The starting design is an antibody Fv, modelled against a mostly helical surface of a type II toxin-antitoxin system HicA family toxin from an unclassified Bifidobacterium. All structures and binding effects here are computed predictions, and none is measured.

Target sequence: MVQRKLLIKQIRKEAKTKGVKFYHRRQGGNHEIYYLNNRMIPIPRHKEIAKHQAEMIMKEVASALERKDTQ

Starting design: VH: QVQLQESGPGLVKPSQTLSLTCSFSGFSFRNILIAIGWIRQPSGKGLEWLAYIDAEDKKNYNPSLKSRLTISKDTSKNQVSLKITSVTAADTAVYFCARSYLGKPDYWGQGTLVTVSS VL: DIQMTQSTSSLSASVGDRVTITCRASQRIGNDLAWYQQKPGKAVKLLIEYASYLRSGVPSRFSGSGSGTDYTLTISSLQQEDFATYFCQQGYSTPWTFGQGTKLEIK

Here is the predicted structure of the unmutated complex.
């Protein structure tokens, strides 16, 4: 299990490094919906998140922060 | 390119302190989900976690060896170091540096052999 | 500590064979199990994470399965480059522990 607050702390750090806003809107249900570069990032409300789910979230964050300029 | 490279003395005499250094590149050791640590493998035997250290300087030691181990990091040099005191022949092994992400050693160095011999 | 047991220390097989390597945990580990490939003189390579998720860049002939205490790594059609030692590892509880390894040799 991974602490939810550590996961969010890491996402905020990566967003800040890229100069991208990371913010959420409240939504009913088992998830809070965050946004990063117009990408929806659902994050469970539980204090602890399964390691595989945390890895999937971080992959989605990396994809959302990826620069599309290619040479 | 995530890369890790071990550096060690090759040969150490019994009762001396074994010092190992891991130099790494290709990732940020400010990522709080990452730890870097040491795994060893005696000849013909299994792998054993020794210690790891995370970006917030939290240290974890193998309880069976804890009194002899010291792990430290130098963030400015991209290095993690391990000391093992009072070595014996039982400490002869290949020593690997590894990055752990979310509890998985996902990138390893190639290993460095350390022999404890008179 | 959680003990990881690979009951087979050495396994002989031929190119093209289907090979299965097993790993047993001394308690339930919530599928927090990884498989590694070790070849002499090379960095250890992570193949499978979370019991069944194939790491990017690993050939699709590798697969993992299992739950609870019993886990398997399968190579569906053995290739020359697959002769190596394979380890399982639990990440459920510290200290993280490894199986003893299964050496896959050419018949």
């Amino acid at each position: 299990m991974v602490q939810r607050k550590l996961l969010i702390k890491q996402i905020r750090k990566e967003a800040k490094t890229k100069g991208v806003k990371f913010y959420h809107r409240r939504q009913g249900g088992n998830h809070e919906i965050y946004y990063l570069n117009n990408r929806m990032i659902p994050i469970p409300r539980h204090k602890e998140i399964a390691k595989h789910q945390a890895e999937m979230i971080m992959k989605e964050v990396a994809s959302a922060l990826e620069r599309k300029d290619t040479q | 390119q995530v890369q890790l490279q071990e550096s060690g003395p090759g040969l150490v005499k019994p009762s001396q302190t074994l010092s190992l250094t891991c130099s790494f590149s290709g990732f940020s050791f400010r990522n709080i989900l990452i730890a870097i640590g040491w795994i060893r493998q005696p000849s013909g035997k299994g792998l054993e976690w020794l210690a790891y250290i995370d970006a917030e300087d939290k240290k974890n030691y193998n309880p069976s060896l804890k009194s002899r181990l010291t792990i430290s990091k130098d963030t400015s040099k991209n290095q993690v170091s391990l000391k093992i005191t009072s070595v014996t022949a039982a400490d002869t092994a290949v020593y690997f540096c590894a990055r752990s992400y979310l509890g998985k050693p996902d990138y390893w160095g190639q290993g460095t052999l350390v022999t404890v011999s008179s | 500590d959680i003990q990881m047991t690979q009951s087979t220390s050495s396994l002989s097989a031929s190119v093209g064979d289907r090979v299965t390597i097993t790993c047993r945990a001394s308690q339930r580990i919530g599928n927090d199990l990884a498989w590694y490939q070790q070849k002499p003189g090379k960095a250890v390579k992570l193949l499978i994470e979370y019991a069944s998720y194939l790491r990017s860049g690993v050939p699709s002939r590798f697969s993992g399965s299992g739950s609870g205490t019993d886990y398997t790594l399968t190579i569906s059609s053995l290739q020359q480059e697959d002769f190596a030692t394979y380890f399982c590892q639990q990440g459920y509880s510290t200290p993280w522990t490894f199986g003893q390894g299964t050496k896959l040799e050419i018949k």

Binder residues are marked HC (heavy chain) or LC (light chain) and numbered sequentially along each chain, not by an antibody scheme.

The binder covers two patches. On the first, HC residues 30 to 33 of CDR-H1 lie along target Leu6, Lys9, Gln10, Lys13 and Met58, and HC Glu56 pairs with Lys9. On the second, HC Leu102 rests against target Ala54 and Glu55, HC Lys104 pairs with Glu55, and the light chain gathers around target Lys51 and His52. Each round mutates the best design so far, called the baseline, and is compared with it.

Round 1 changes HC arginine 30 to glutamine and LC aspartate 32 to arginine. When introduced into this binder, the pair is predicted to impair binding severely. In the baseline, HC Arg30 has a backbone hydrogen bond with target Lys13, and LC Asp32 forms a salt bridge with target Lys51. The variant cannot be placed reliably. Putting a positive charge beside that lysine is a plausible cause, though neither mutation is tested alone.

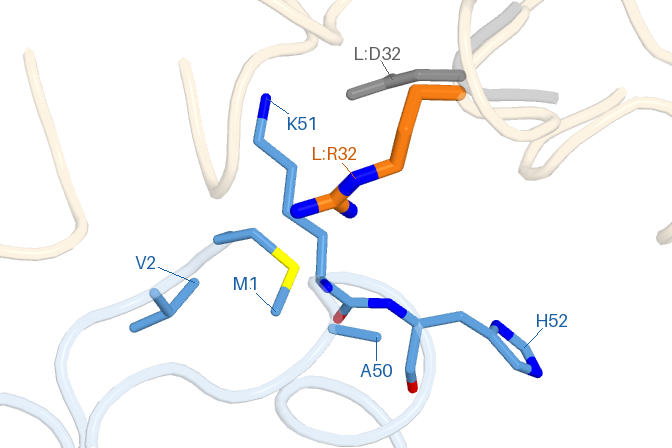
LC aspartate 32 (old side chain, gray) to arginine (new, orange), laid onto the baseline pose with target Met1, Val2, Ala50, Lys51 and His52 (blue). The close-ups each come from a single predicted structure, whose polar contacts are dashed; the text counts only contacts that most of the models share.

In round 2, the HC glycine 103 to aspartate variant shows essentially unchanged predicted binding. This CDR-H3 glycine only grazes target Lys51, whereas aspartate lies against it and forms a salt bridge. Charged groups must shed water to pair, which may cancel the benefit. The baseline stays.

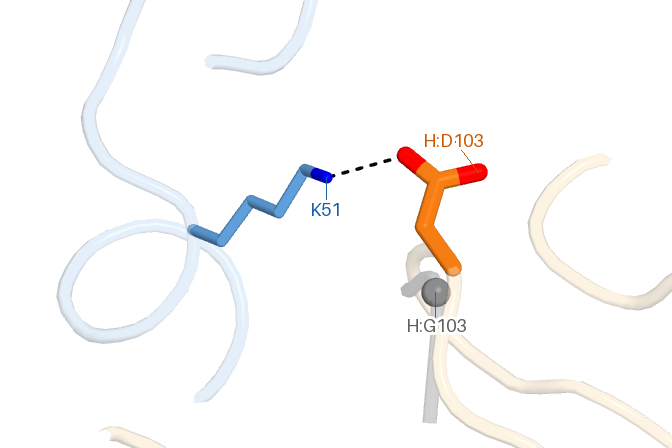
HC glycine 103 to aspartate, with target Lys51.

In round 3, if HC leucine 102 to asparagine is engineered into this binder, the target is expected to find it a far looser partner. Leucine sits against target Ala54 and Glu55, and with asparagine no dependable complex emerges. The two side chains are similar in size, so the loss suggests that this CDR-H3 position needs nonpolar surface.

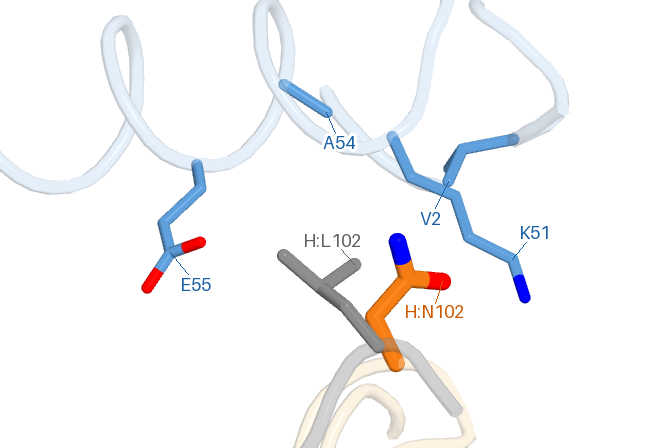
HC leucine 102 to asparagine, laid onto the baseline pose with target Val2, Lys51, Ala54 and Glu55.

Round 4, HC glycine 103 to arginine, likely disfavors complex formation, and by a large computed margin. The model finds no trustworthy arrangement, so the new contacts are unknown. Since aspartate is tolerated here, the probable trouble is arginine's positive charge or its length next to target Lys51.

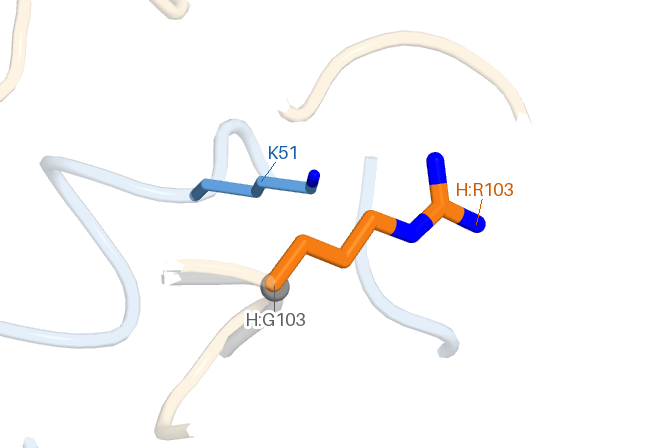
HC glycine 103 to arginine, overlaid on the baseline pose with target Lys51.

Round 5 combines HC asparagine 31 to isoleucine with HC leucine 102 to glycine. Introduced together, they greatly impair predicted binding. HC Asn31 normally leans on target Gln10, and glycine at HC 102 removes the side chain that covers target Ala54 and Glu55. The variant has no well-defined binding mode. Losing the leucine could be enough, given round 3, but the other mutation may contribute.

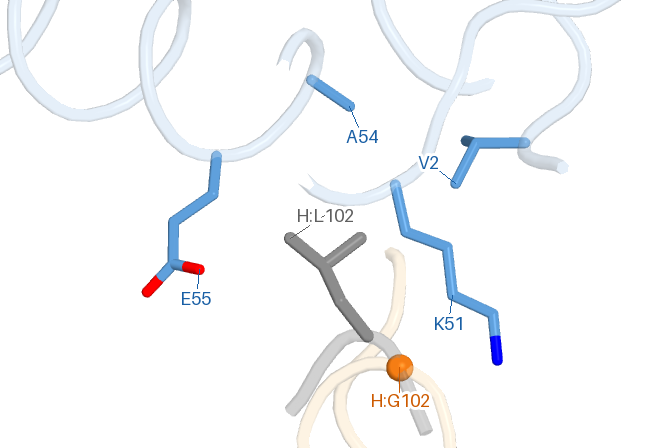
HC leucine 102 to glycine, overlaid on the baseline pose with target Val2, Lys51, Ala54 and Glu55.

In round 6, the variant with HC glycine 103 to aspartate and LC glycine 91 to phenylalanine shows much better predicted binding. LC Phe91, in CDR-L3, keeps the backbone hydrogen bond to target Lys51 and adds packing against it. HC Asp103 touches the same lysine and forms a salt bridge, while LC Asp32 loses its own. Lysine has a hydrocarbon stem and a charged tip, so a ring and a carboxylate can both suit it. Because the aspartate alone changes little, the gain appears to need the phenylalanine, by itself or in cooperation. Both mutations enter the baseline.

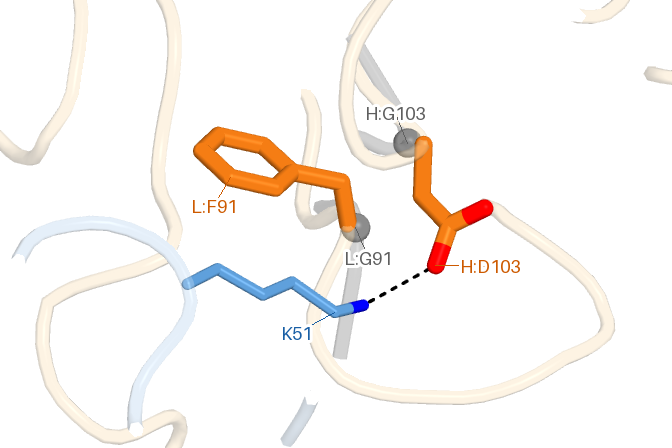
LC glycine 91 to phenylalanine and HC glycine 103 to aspartate, with target Lys51.

In round 7, with HC aspartate 106 to leucine engineered in, the target is predicted to find the binder a tighter partner. The CDR-H3 aspartate has no lasting target contact, but leucine meets Gln71, the target's last residue. HC Arg99, HC Tyr101 and LC Arg55 also engage Gln71, while packing lapses between HC Leu102 and target Val2 and between HC Asp103 and target Lys51. Removing a negative charge may let the target's tail approach, although chain ends are often mobile and hard to model. The leucine is carried forward.

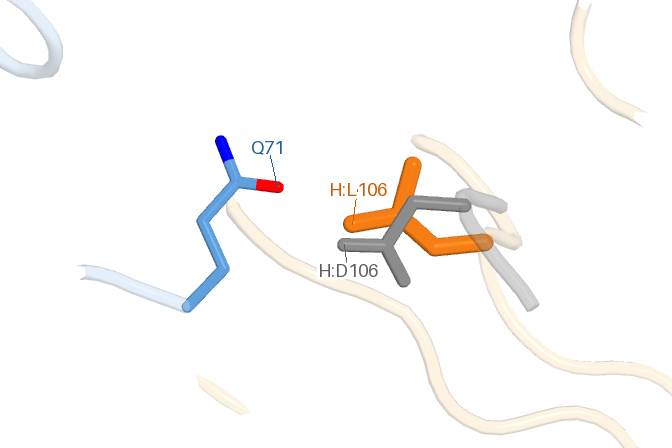
HC aspartate 106 to leucine, with target Gln71.

Round 8 pairs HC isoleucine 32 to tyrosine with LC tyrosine 92 to arginine, which is predicted to strongly disfavor complex formation. HC Tyr32 keeps isoleucine's contacts with target Leu6, Lys9 and Gln10 and also reaches Lys13, but HC Arg30 now sits near the like charge of Lys13. LC Tyr92 brushes target Met1 and Lys51, and the arginine brushes only Lys51. Repulsion at either patch might outweigh the added packing, though the contacts do not settle it.

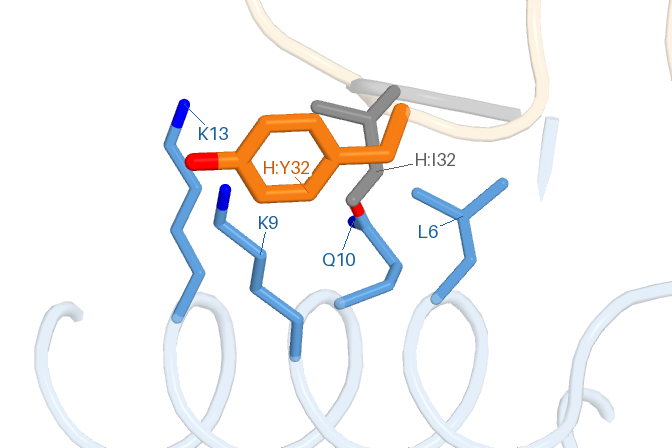
HC isoleucine 32 to tyrosine, with target Leu6, Lys9, Gln10 and Lys13.

Round 9 changes LC tyrosine 50 to asparagine and LC phenylalanine 91 to methionine. When introduced into the baseline, these sharply impair modelled binding. LC Tyr50, in CDR-L2, spans target Lys51, His52 and Glu55, hydrogen bonding to the Lys51 backbone and to Glu55, while LC Phe91 flanks Lys51. Without the two rings, no convincing complex forms. Lost packing is a reasonable explanation, but it cannot be assigned to either site.

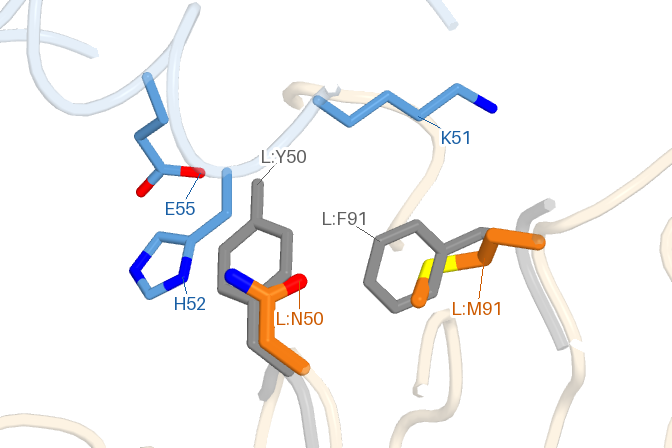
LC tyrosine 50 to asparagine and LC phenylalanine 91 to methionine, laid onto the baseline pose with target Lys51, His52 and Glu55.

In round 10, the variant with LC tyrosine 50 to phenylalanine and LC proline 95 to valine shows better computed binding. LC Phe50 gives up tyrosine's hydrogen bonds yet still covers target Lys51, His52 and Glu55, so the hydroxyl seems dispensable. Neither residue at LC 95, in CDR-L3, holds a target contact. Elsewhere, HC Ile32 gains target Lys13, HC Leu102 trades target Glu55 for Val2, and LC Phe91 loses its packing against target Lys51. The credit cannot be divided, and both mutations join the baseline.

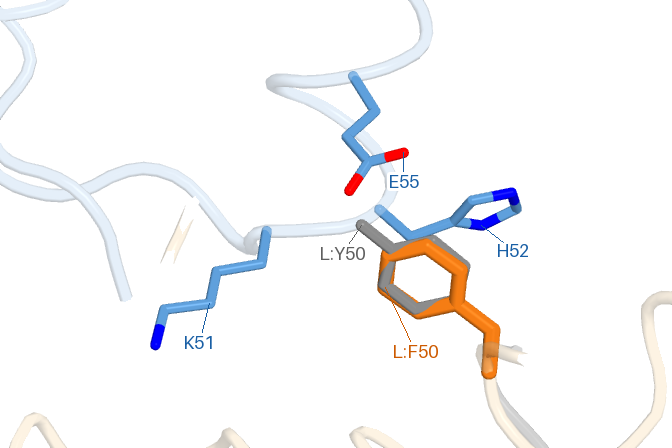
LC tyrosine 50 to phenylalanine, with target Lys51, His52 and Glu55.

In round 11, if LC phenylalanine 50 to histidine is engineered in, the target is expected to find the binder much the same partner. The smaller ring leaves target Lys51 but stays against His52 and Glu55, and it adds a hydrogen bond to Glu55. The polar gain may balance the lost packing. Phenylalanine remains in the baseline.

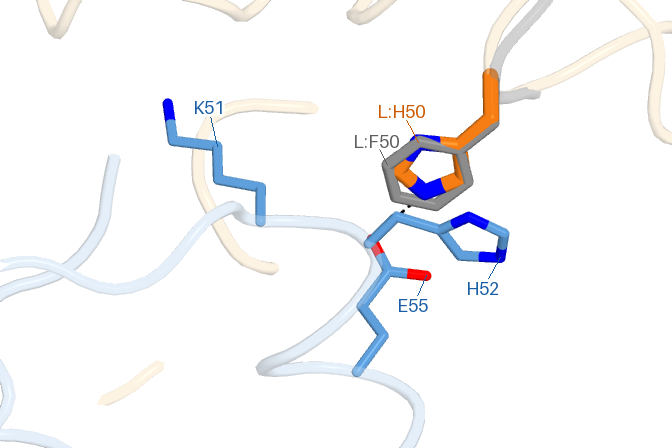
LC phenylalanine 50 to histidine, with target Lys51, His52 and Glu55.

Round 12, HC isoleucine 34 to glutamine with HC tyrosine 107 to glutamine, is predicted to leave complex formation about unaffected. These positions, in CDR-H1 and CDR-H3, make no persistent target contact before or after, which probably explains their tolerance. HC Leu102 picks up a contact with target Lys51, to no evident benefit. Neither mutation is kept.

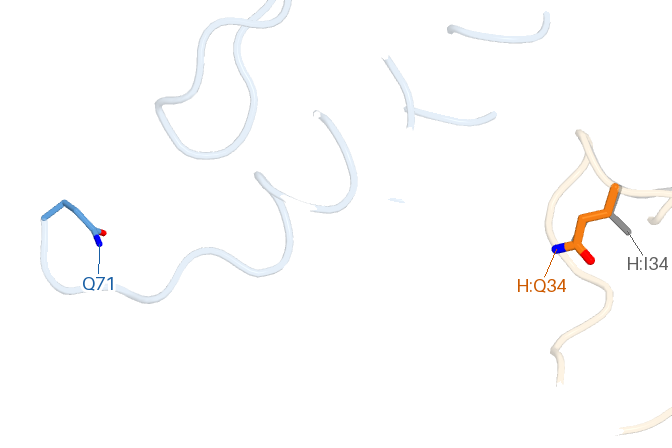
HC isoleucine 34 to glutamine, with target Gln71.

Round 13 changes HC leucine 102 to isoleucine and LC phenylalanine 91 to tyrosine. Introduced together, they severely impair predicted binding. In the baseline, the leucine touches target Val2 and the phenylalanine has a backbone hydrogen bond with target Lys51. The variant yields no reliable placement. Both changes look conservative, but a shifted branch or an added hydroxyl could be hard to fit into a snug site.

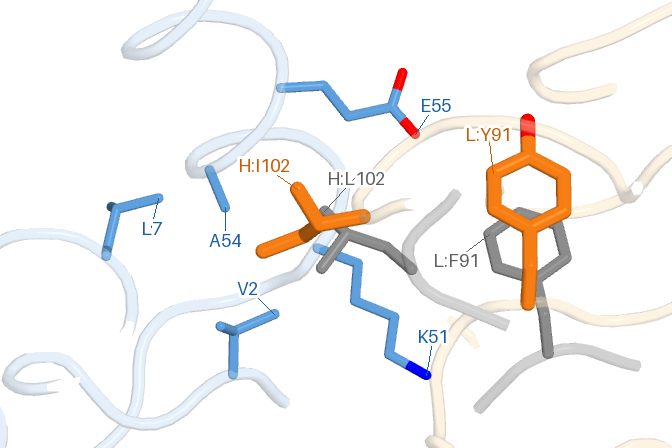
HC leucine 102 to isoleucine and LC phenylalanine 91 to tyrosine, overlaid on the baseline pose with target Val2, Leu7, Lys51, Ala54 and Glu55.

In round 14, the variant with HC leucine 102 to phenylalanine and LC phenylalanine 50 to threonine shows far poorer modelled binding. HC Phe102 extends beyond target Val2 to Ala54 and Glu55. LC Thr50 keeps only target His52, losing Lys51 and Glu55, and HC Ile32 lets go of target Lys13. The cost may come from the missing ring at LC 50, the extra bulk at HC 102, or both.

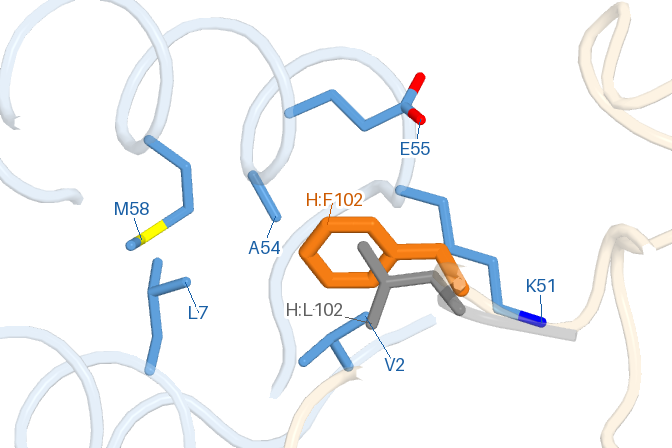
HC leucine 102 to phenylalanine, with target Val2, Leu7, Lys51, Ala54, Glu55 and Met58.

Round 15, LC phenylalanine 91 to isoleucine, leaves predicted complex formation roughly unaffected. The backbone hydrogen bond to target Lys51 persists, and HC Asp103 again nestles against that lysine. An aromatic ring therefore seems unnecessary here, since a branched nonpolar side chain does about as well. The baseline keeps phenylalanine.

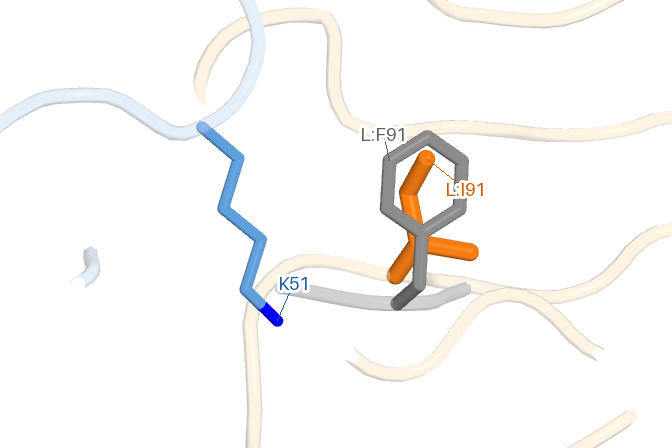
LC phenylalanine 91 to isoleucine, with target Lys51.

In round 16, if HC lysine 104 to arginine and LC phenylalanine 50 to glutamate are engineered in, the target is expected to find the binder a much looser partner. In the baseline, HC Lys104 pairs with target Glu55, and LC Phe50 covers target Lys51, His52 and Glu55. The variant's position is too uncertain to show contacts. Glutamate removes the ring and may repel Glu55, which already has LC Glu49 nearby. Arginine preserves charge but alters shape, so it may share the blame.

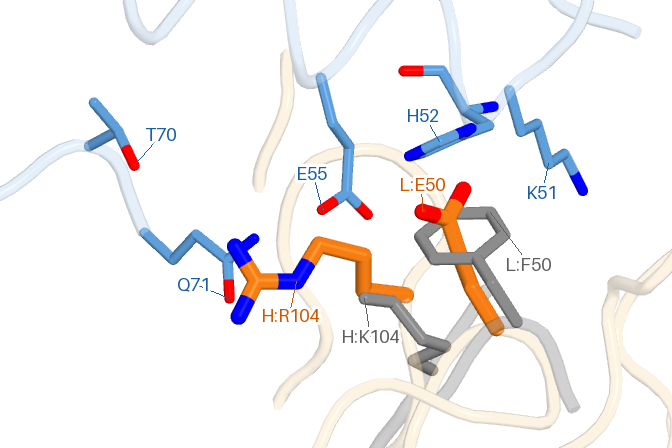
LC phenylalanine 50 to glutamate and HC lysine 104 to arginine, laid onto the baseline pose with target Lys51, His52, Glu55, Thr70 and Gln71.

The best design overall is that of round 10, which carries HC Asp103, HC Leu106, LC Phe50, LC Phe91 and LC Val95. Its interface is confidently modelled, and its predicted binding is far better than that of the start.

Final design: VH: QVQLQESGPGLVKPSQTLSLTCSFSGFSFRNILIAIGWIRQPSGKGLEWLAYIDAEDKKNYNPSLKSRLTISKDTSKNQVSLKITSVTAADTAVYFCARSYLDKPLYWGQGTLVTVSS VL: DIQMTQSTSSLSASVGDRVTITCRASQRIGNDLAWYQQKPGKAVKLLIEFASYLRSGVPSRFSGSGSGTDYTLTISSLQQEDFATYFCQQFYSTVWTFGQGTKLEIK

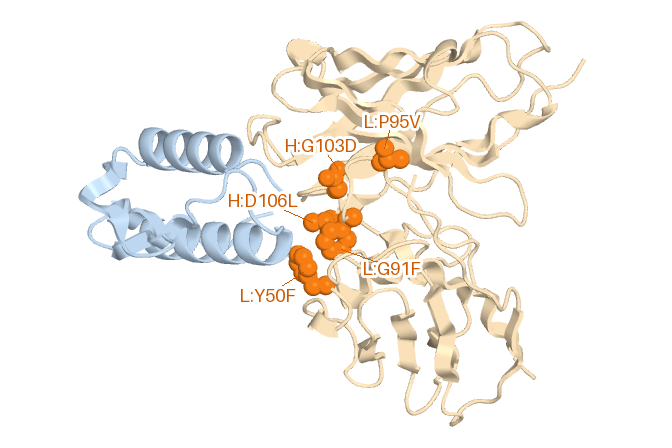
The whole final complex, with the target pale blue, the binder pale orange and the side chains that differ from the start as orange spheres.

The predictions favor a binder that holds both patches. On the first, the best design retains nonpolar HC Ile32 and Leu33 against target Leu6 and Gln10, and acidic HC Glu56 opposite target Lys9, though none of these is tested alone. On the second, it matches charges, with HC Asp103 facing target Lys51 and HC Lys104 facing target Glu55.

Around those pairs, the predictions favor leucine at HC 102, a ring such as phenylalanine or histidine at LC 50, and phenylalanine or isoleucine at LC 91 with the backbone hydrogen bond intact. They also prefer leucine to aspartate at HC 106, although its contact with target Gln71 is absent from the final interface, so the reason remains uncertain.

The clearest things to avoid are added positive charge near target Lys51 and a polar replacement for HC Leu102. Other substitutions at HC 102, nonaromatic residues at LC 50, and methionine or tyrosine at LC 91 are also suspect, but that evidence comes only from paired mutations.